Design review of a nanobody against a Poribacteria CBS domain-containing protein

Target, a CBS domain-containing protein from a Poribacteria bacterium (possibly one domain of it): MDARAMYSPISSLSFHKPITVETGASVPDVILCMQEGDPNHERGTGCILVVKEKQLIGIVTERDLMQKVIGKNLDANDVIVNTIMTESPDSLMIDDPIAFALNIMHFDRCRHVPLVDENQVPVGIVSSRDIVAYSAEFLKMDNNQIDGER

Starting nanobody: QVQLVESGGGVVQTGDSLMLSCTVSGHIFNYNAIGWFRQTPRKQREFVAAILVILDFTIYGNSVKGRFTVSRDNAKNMVYLRMNSLKPEDTAVYFCAVGRPPALRRGNVDGIDYWGQGTQVTVSS

The predicted pose of the binder on its target:
Amino acid sequence: MDARAMYSPISSLSFHKPITVETGASVPDVILCMQEGDPNHERGTGCILVVKEKQLIGIVTERDLMQKVIGKNLDANDVIVNTIMTESPDSLMIDDPIAFALNIMHFDRCRHVPLVDENQVPVGIVSSRDIVAYSAEFLKMDNNQIDGER
Amino acid sequence: QVQLVESGGGVVQTGDSLMLSCTVSGHIFNYNAIGWFRQTPRKQREFVAAILVILDFTIYGNSVKGRFTVSRDNAKNMVYLRMNSLKPEDTAVYFCAVGRPPALRRGNVDGIDYWGQGTQVTVSS
């Protein structure tokens, strides 16, 4: 992986708008959001942010559903997101270096990092796939500049 | 249990170089990031530099960028701060710190997980 790309700000990535649910949302509602996404994304996601009064309070993943609902033989209809989410997840701002997202993904063993503003309001989500795509585009642009000069 | 021990402080003259060392307990050496803060009397601690485990990625405060270099020695569980072109304004107690990179970068002292006891650096005119 090109170390120069890691110094770029997260704002250089094509990160996605967050898909969120409110505190107290039911697990069936979370599953629906994961399957359908929101109208602007038109795709499902494996990661939903949980908000309270617009502020990020949690993150819930497909792995959380498998481990904390299905693996515990709970009735999903009786479970709210707050009991299975990761509370107060590590988050970044869009001016943070990309390396910070890789650091969180490595130590927290996660594929998604929430992006927030100064008031802890979600503004996006960055995935390991987004970083890989950027690193590939970064290398392609670098090679084109070298080739263009010949 | 958790120990961060700074060394290498002292009295030097303007323009001199000095290297500080921080010995880190082995179980937290690869935690997240290790860095340096400094504090003068009556001021809050100021971020100086840090190095992340990921790719040995380094970050520097604006006042020291280009003059200071942070590095690590994994075999010895040590982090170094080489300070070149020292100025009287660099006079401070220098603290080793371990924390998450956003807290280090933003100088959020309340977000730092572990602190050393500090070492005095004095730069004479």

The site was a largely hydrophobic helical surface around target A99, F100, N103 and F107, bordered by M6 and Y7 and by loops carrying the acidic D90, D95 and D96. The nanobody met the helical surface with CDR1, CDR2 and part of CDR3, while its CDR3 arginines reached the aspartates. Numbering is sequential along each chain and follows no antibody scheme.

All structures and outcomes here were computed, and no affinity was measured. Each round made replacements in the nanobody and was compared with the reference, the best design up to that point.

Round 1. V53A/R106H underperformed the starting design in silico. In CDR3, R106 had packed against target M93 and formed salt bridges with D95 and D96, whereas the shorter, mostly neutral histidine kept only a hydrogen bond to D96. In CDR2, alanine merely grazed target N103 and F107, where valine had rested on F107. Binder F57 also lost touch with target F100. Reduced charge pairing is a plausible cause, though the replacements were not tested separately.

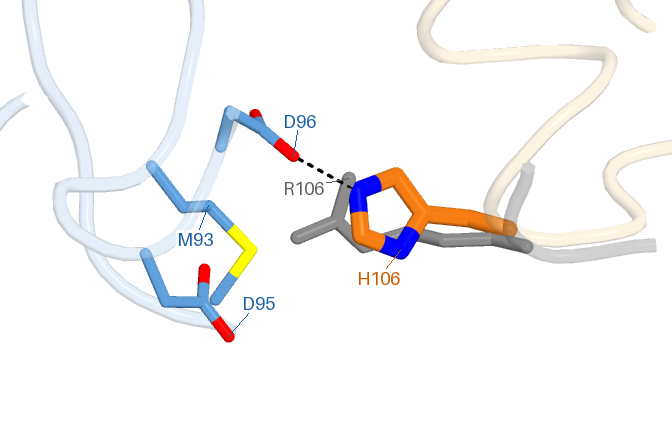
R106H beside target M93, D95 and D96, with the old side chain gray, the new one orange and target residues blue. Here and below, any dashes link polar atoms that lie close in one sampled model; the discussion ignores those that don't recur across predictions.

Round 2. With N32E/V53Q/F57W/P101R, predicted affinity fell sharply. No reliable pose emerged, so only the old contacts can be read. F57, in CDR2, had lain against target M6, Y7, P97, A99 and F100, a patch that may not accommodate the larger tryptophan. Binder N32 had hydrogen-bonded to target N103, V53 had packed on F107, and P101 on F100. Any of these changes could have unsettled the complex.

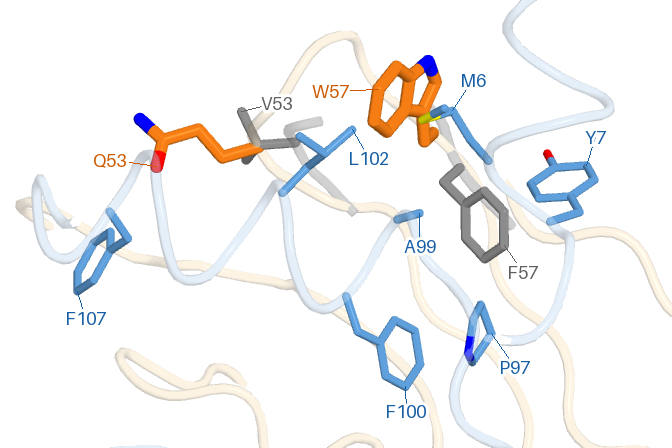
F57W and V53Q with target M6, Y7, P97, A99, F100, L102 and F107.

Round 3. N30Q/Y31R/F57R/P101S was predicted to bind far more weakly. Its placement on the target was uncertain. N30 and Y31, in CDR1, had only brushed target F107, so suspicion falls more on the other replacements, which put charged arginine and polar serine where phenylalanine and proline had covered hydrophobic surface.

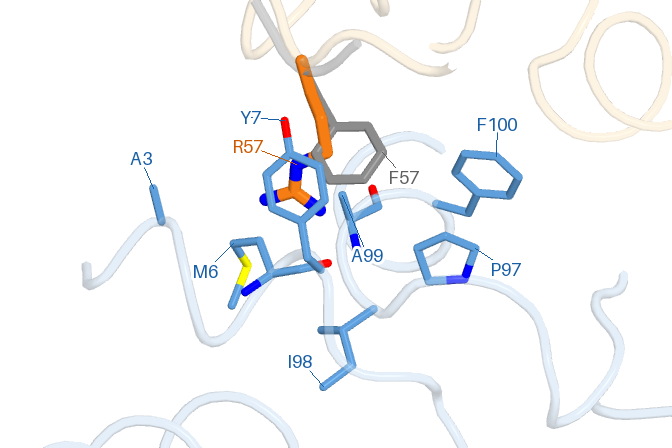
F57R, laid onto the earlier design's pose, with target A3, M6, Y7 and P97 through F100.

Round 4. I54Q/F57W was expected to hurt binding severely, and gave no dependable model of the complex. I54 had packed against target N103 and H106, and glutamine made that CDR2 position polar. Tryptophan kept position 57 aromatic, but its size and shape may have fitted the patch poorly.

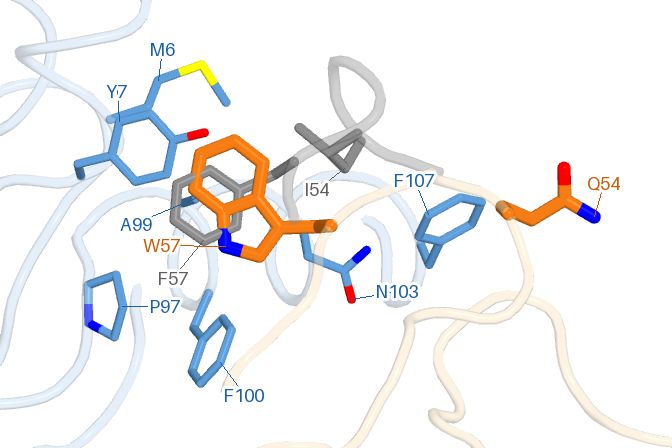
F57W and I54Q with target M6, Y7, P97, A99, F100, N103 and F107.

Round 5. Predicted affinity fell with N32W/I54Q/R100Y/P102W. Tyrosine gave up the salt bridge from binder R100 to target D90, W32 found no stable contact, and Q54 shifted onto target F107. W102 added target D90 and I104 to the proline's contacts with L92 and F100, and binder N30 and Y31 gained contacts too. However, binder L52 came away from target F100 and N103, and R106 lost its salt bridge to D95. Since I54Q was compatible with a pose here, F57W looks the likelier culprit in round 4.

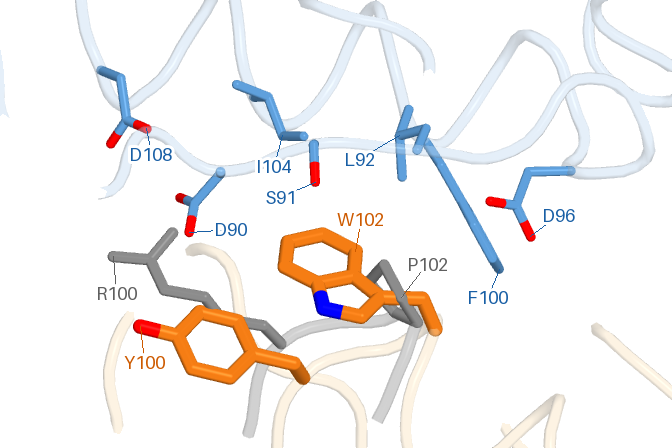
P102W and R100Y with target D90, S91, L92, D96, F100, I104 and D108.

Round 6. F57V/P101L underperformed the reference by a wide margin in silico. It could not be placed with confidence. Both original residues had packed on target F100, and both replacements were hydrophobic, which suggests that shape mattered as well. Valine lacks the reach of a phenyl ring, and leucine lacks proline's restraint on the backbone.

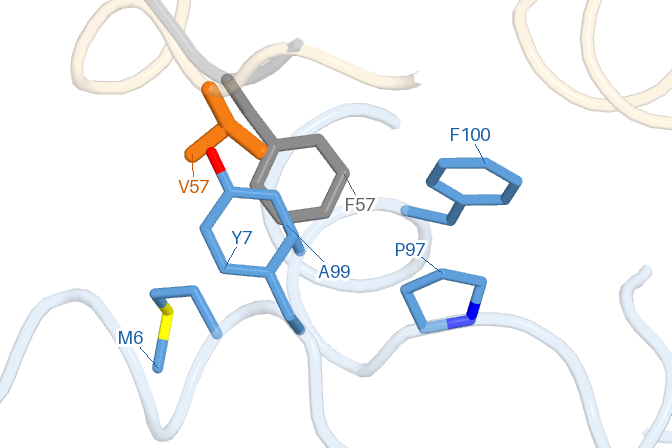
F57V with target M6, Y7, P97, A99 and F100.

Round 7. Y31V/D110S outperformed the starting design in silico and became the reference. Position 31 only skimmed target F107 before and after, and position 110, in CDR3, had no consistent contact in either form. The contacts do not explain the gain, although removing a negative charge might suit a site edged with aspartates.

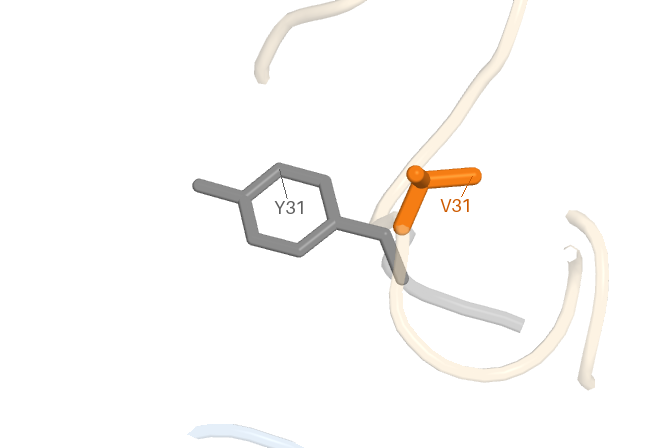
Y31V, with no target residue close enough to be drawn.

Round 8. F29L/I54R/R100Q/R106L brought a large fall in predicted affinity. Q100 still reached target D90, but through a hydrogen bond instead of a salt bridge, and L106 lost the arginine's hold on target M93, D95 and D96. R54 kept the packing on target H106 and F107 and added a hydrogen bond to H106, while position 29 stayed peripheral. The lost CDR3 salt bridges probably outweighed that addition.

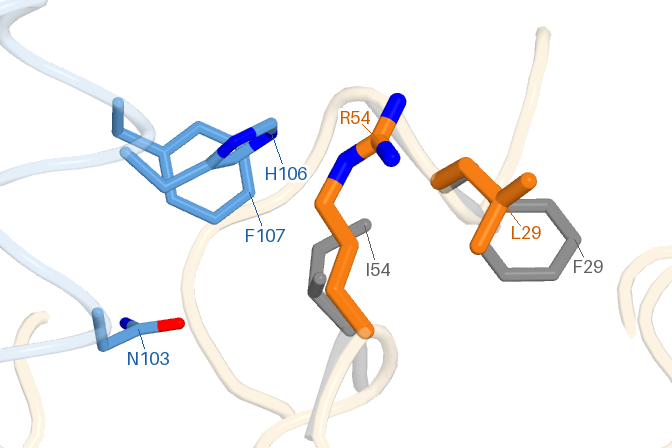
I54R and F29L with target N103, H106 and F107.

Round 9. L52W/L55G was predicted to bind much more weakly, and no trustworthy pose was found. In the reference, L52 sat against target A99, F100 and N103, and L55 against A99. Tryptophan may have crowded the helix, while glycine removed a side chain and may have loosened CDR2.

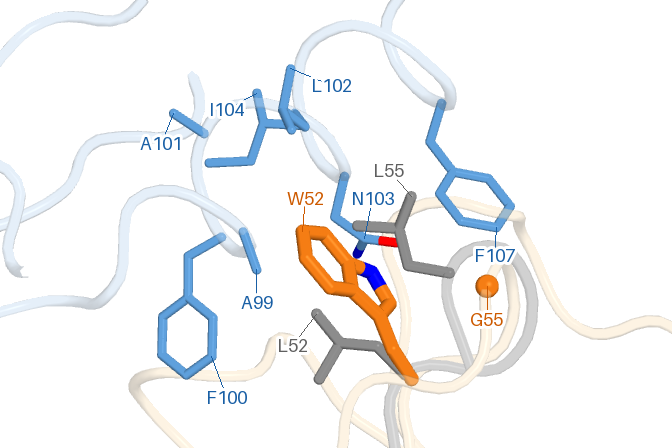
L52W and L55G, laid onto the earlier design's pose, with target A99 through I104 and F107.

Round 10. Predicted affinity rose with I28T/N32R, which became the reference. N32 had hydrogen-bonded to target N103 and packed on F107. Arginine kept that packing, made a backbone hydrogen bond with N103, and was long enough to form salt bridges with target D90 and D108. Position 28 had no lasting contact either way, making R32 the likely, though not isolated, source of the gain. Elsewhere, binder L55 picked up target L102 and R105 picked up P97, while R100 lost its packing on D90.

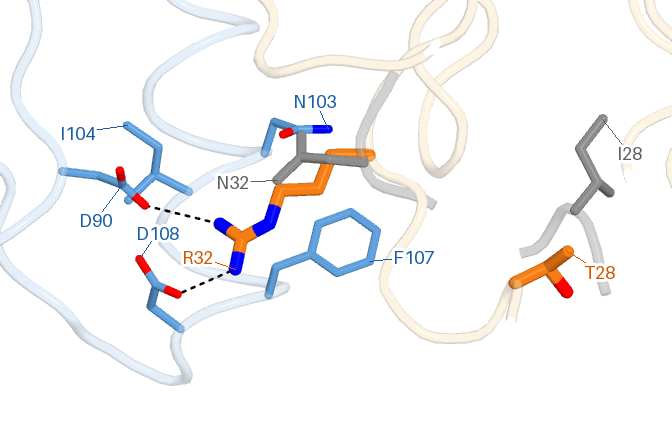
N32R and I28T with target D90, N103, I104, F107 and D108.

Round 11. F57L/R106S was expected to hurt binding greatly. L57 kept target Y7 and A99 but no longer reached M6, P97 or F100, and S106 had no steady partner in place of the arginine's salt bridges. Binder L55 also left target A99 and L102, and R105 lost its hydrogen bond to the D95 backbone. A new contact between binder P101 and target N103 evidently did not compensate.

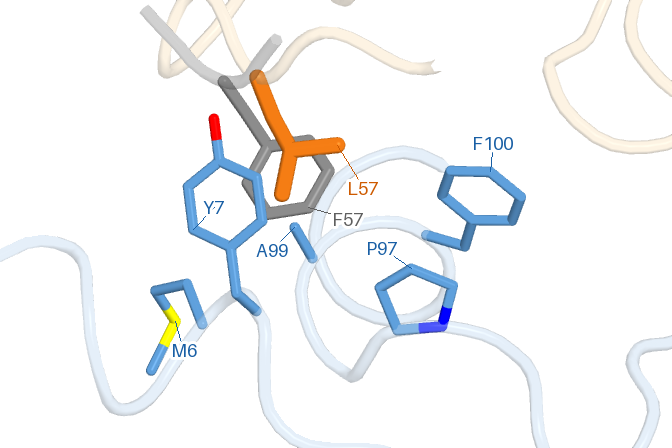
F57L with target M6, Y7, P97, A99 and F100.

Round 12. In silico, F57V/R106I fell far short of the reference. Valine touched target M6, Y7 and A99 but, like leucine, missed P97 and F100. Isoleucine offered the acidic loop no charge and made no stable contact. Although binder P101 again gained target N103, R32 lost D90, P102 lost F100, and R105 lost its backbone bond to D95. As in round 11, the hydrophobic and charged contacts weakened together, so their shares cannot be separated.

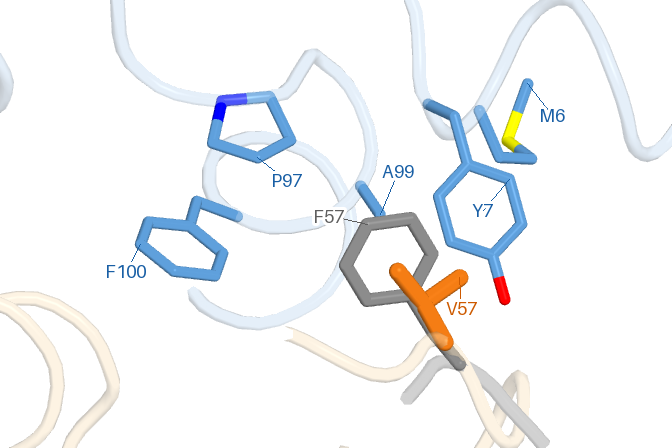
F57V with target M6, Y7, P97, A99 and F100.

Round 13. R32L/L52V lowered predicted affinity steeply. L32 kept the backbone hydrogen bond with target N103 and packed on N103 and F107, but could not pair with D90 or D108. The shorter V52 held target F100 and N103 and lost A99. Binder I54 traded target F107 for N103, and L55 lost A99 and L102. The result fits the idea that charge was what made R32 valuable, though the CDR2 losses may also have counted.

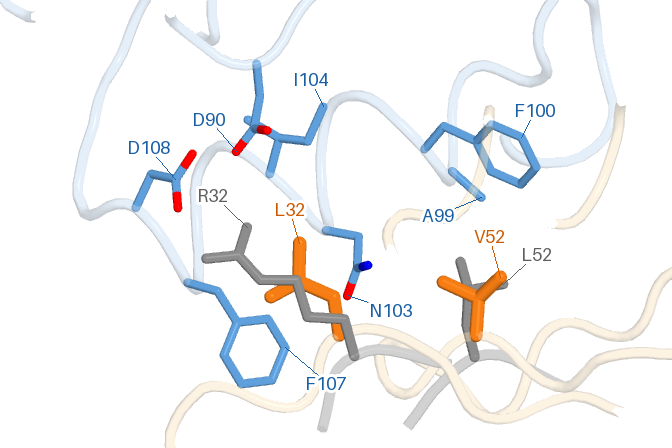
R32L and L52V with target D90, A99, F100, N103, I104, F107 and D108.

Round 14. I59L/P101V was predicted to bind more weakly. Both positions still packed on target F100, and V101 added N103. The losses lay nearby, where binder P102 left target L92 and F100, and L55 left A99. Proline at 101 may have held CDR3 in a shape that seated its neighbour, but a contribution from I59L cannot be excluded.

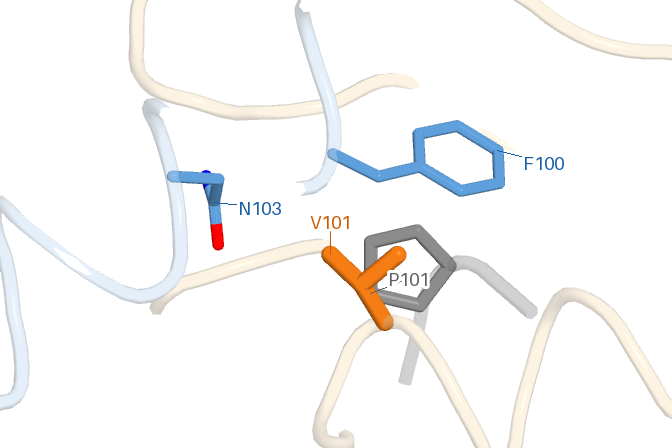
P101V with target F100 and N103.

Round 15. V31I/V53T/L55D/G111A outperformed the reference in silico and was carried forward. I31 and T53 made only glancing contact with target F107, and A111 had no steady contact, like the glycine before it. D55 kept target M6 but gave up the leucine's packing on A99 and L102. Meanwhile, binder R100 regained its packing on target D90, and P101 added N103. Better seating of CDR3 is possible, but the replaced residues' own contacts offer no clear explanation.

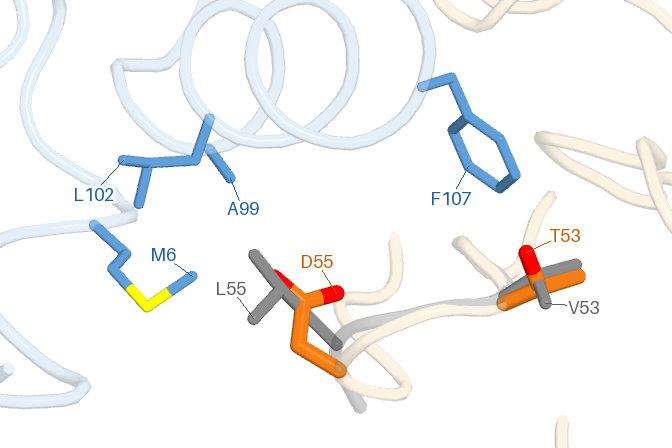
L55D and V53T with target M6, A99, L102 and F107.

The round 15 design was the best overall. It carried I28T/Y31I/N32R/V53T/L55D/D110S/G111A relative to the start, had a confidently modelled interface, and was predicted to bind far more tightly than the starting nanobody.

Final nanobody: QVQLVESGGGVVQTGDSLMLSCTVSGHTFNIRAIGWFRQTPRKQREFVAAILTIDDFTIYGNSVKGRFTVSRDNAKNMVYLRMNSLKPEDTAVYFCAVGRPPALRRGNVSAIDYWGQGTQVTVSS

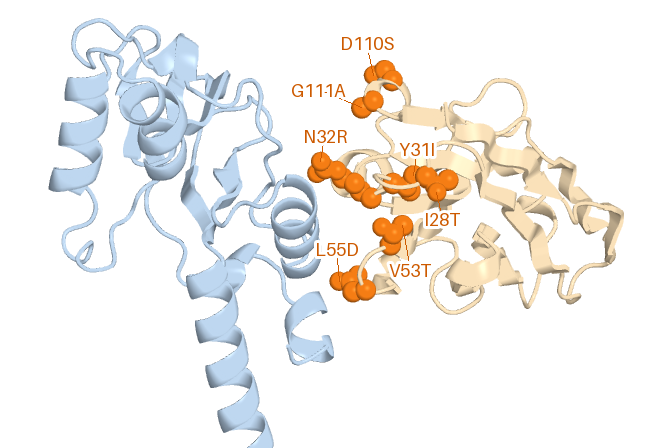
The whole final complex, with the target pale blue, the binder pale orange, and side chains that differ from the start as orange spheres.

The predictions favored a closely fitted hydrophobic centre flanked by positive charge. At the centre, binder F57 spanned target M6, Y7, P97, A99 and F100. Every variant that replaced it fared much worse, although each carried other changes too. Around it, the models favored medium aliphatic side chains at binder 52, 54 and 59, and prolines at 101 and 102, together covering target F100, N103, H106 and F107.

At the acidic edge, they favored arginines: binder R32 for target D90 and D108, R100 for D90, and R105 and R106 for D95 and D96. R105 was never varied, so its case rests on contacts alone. Binder positions 28, 31, 53, 55, 110 and 111 accepted changes in improved designs and look the safest to explore. On these predictions, a design should avoid neutralizing the arginines, resizing L52 or F57, or replacing the CDR3 prolines.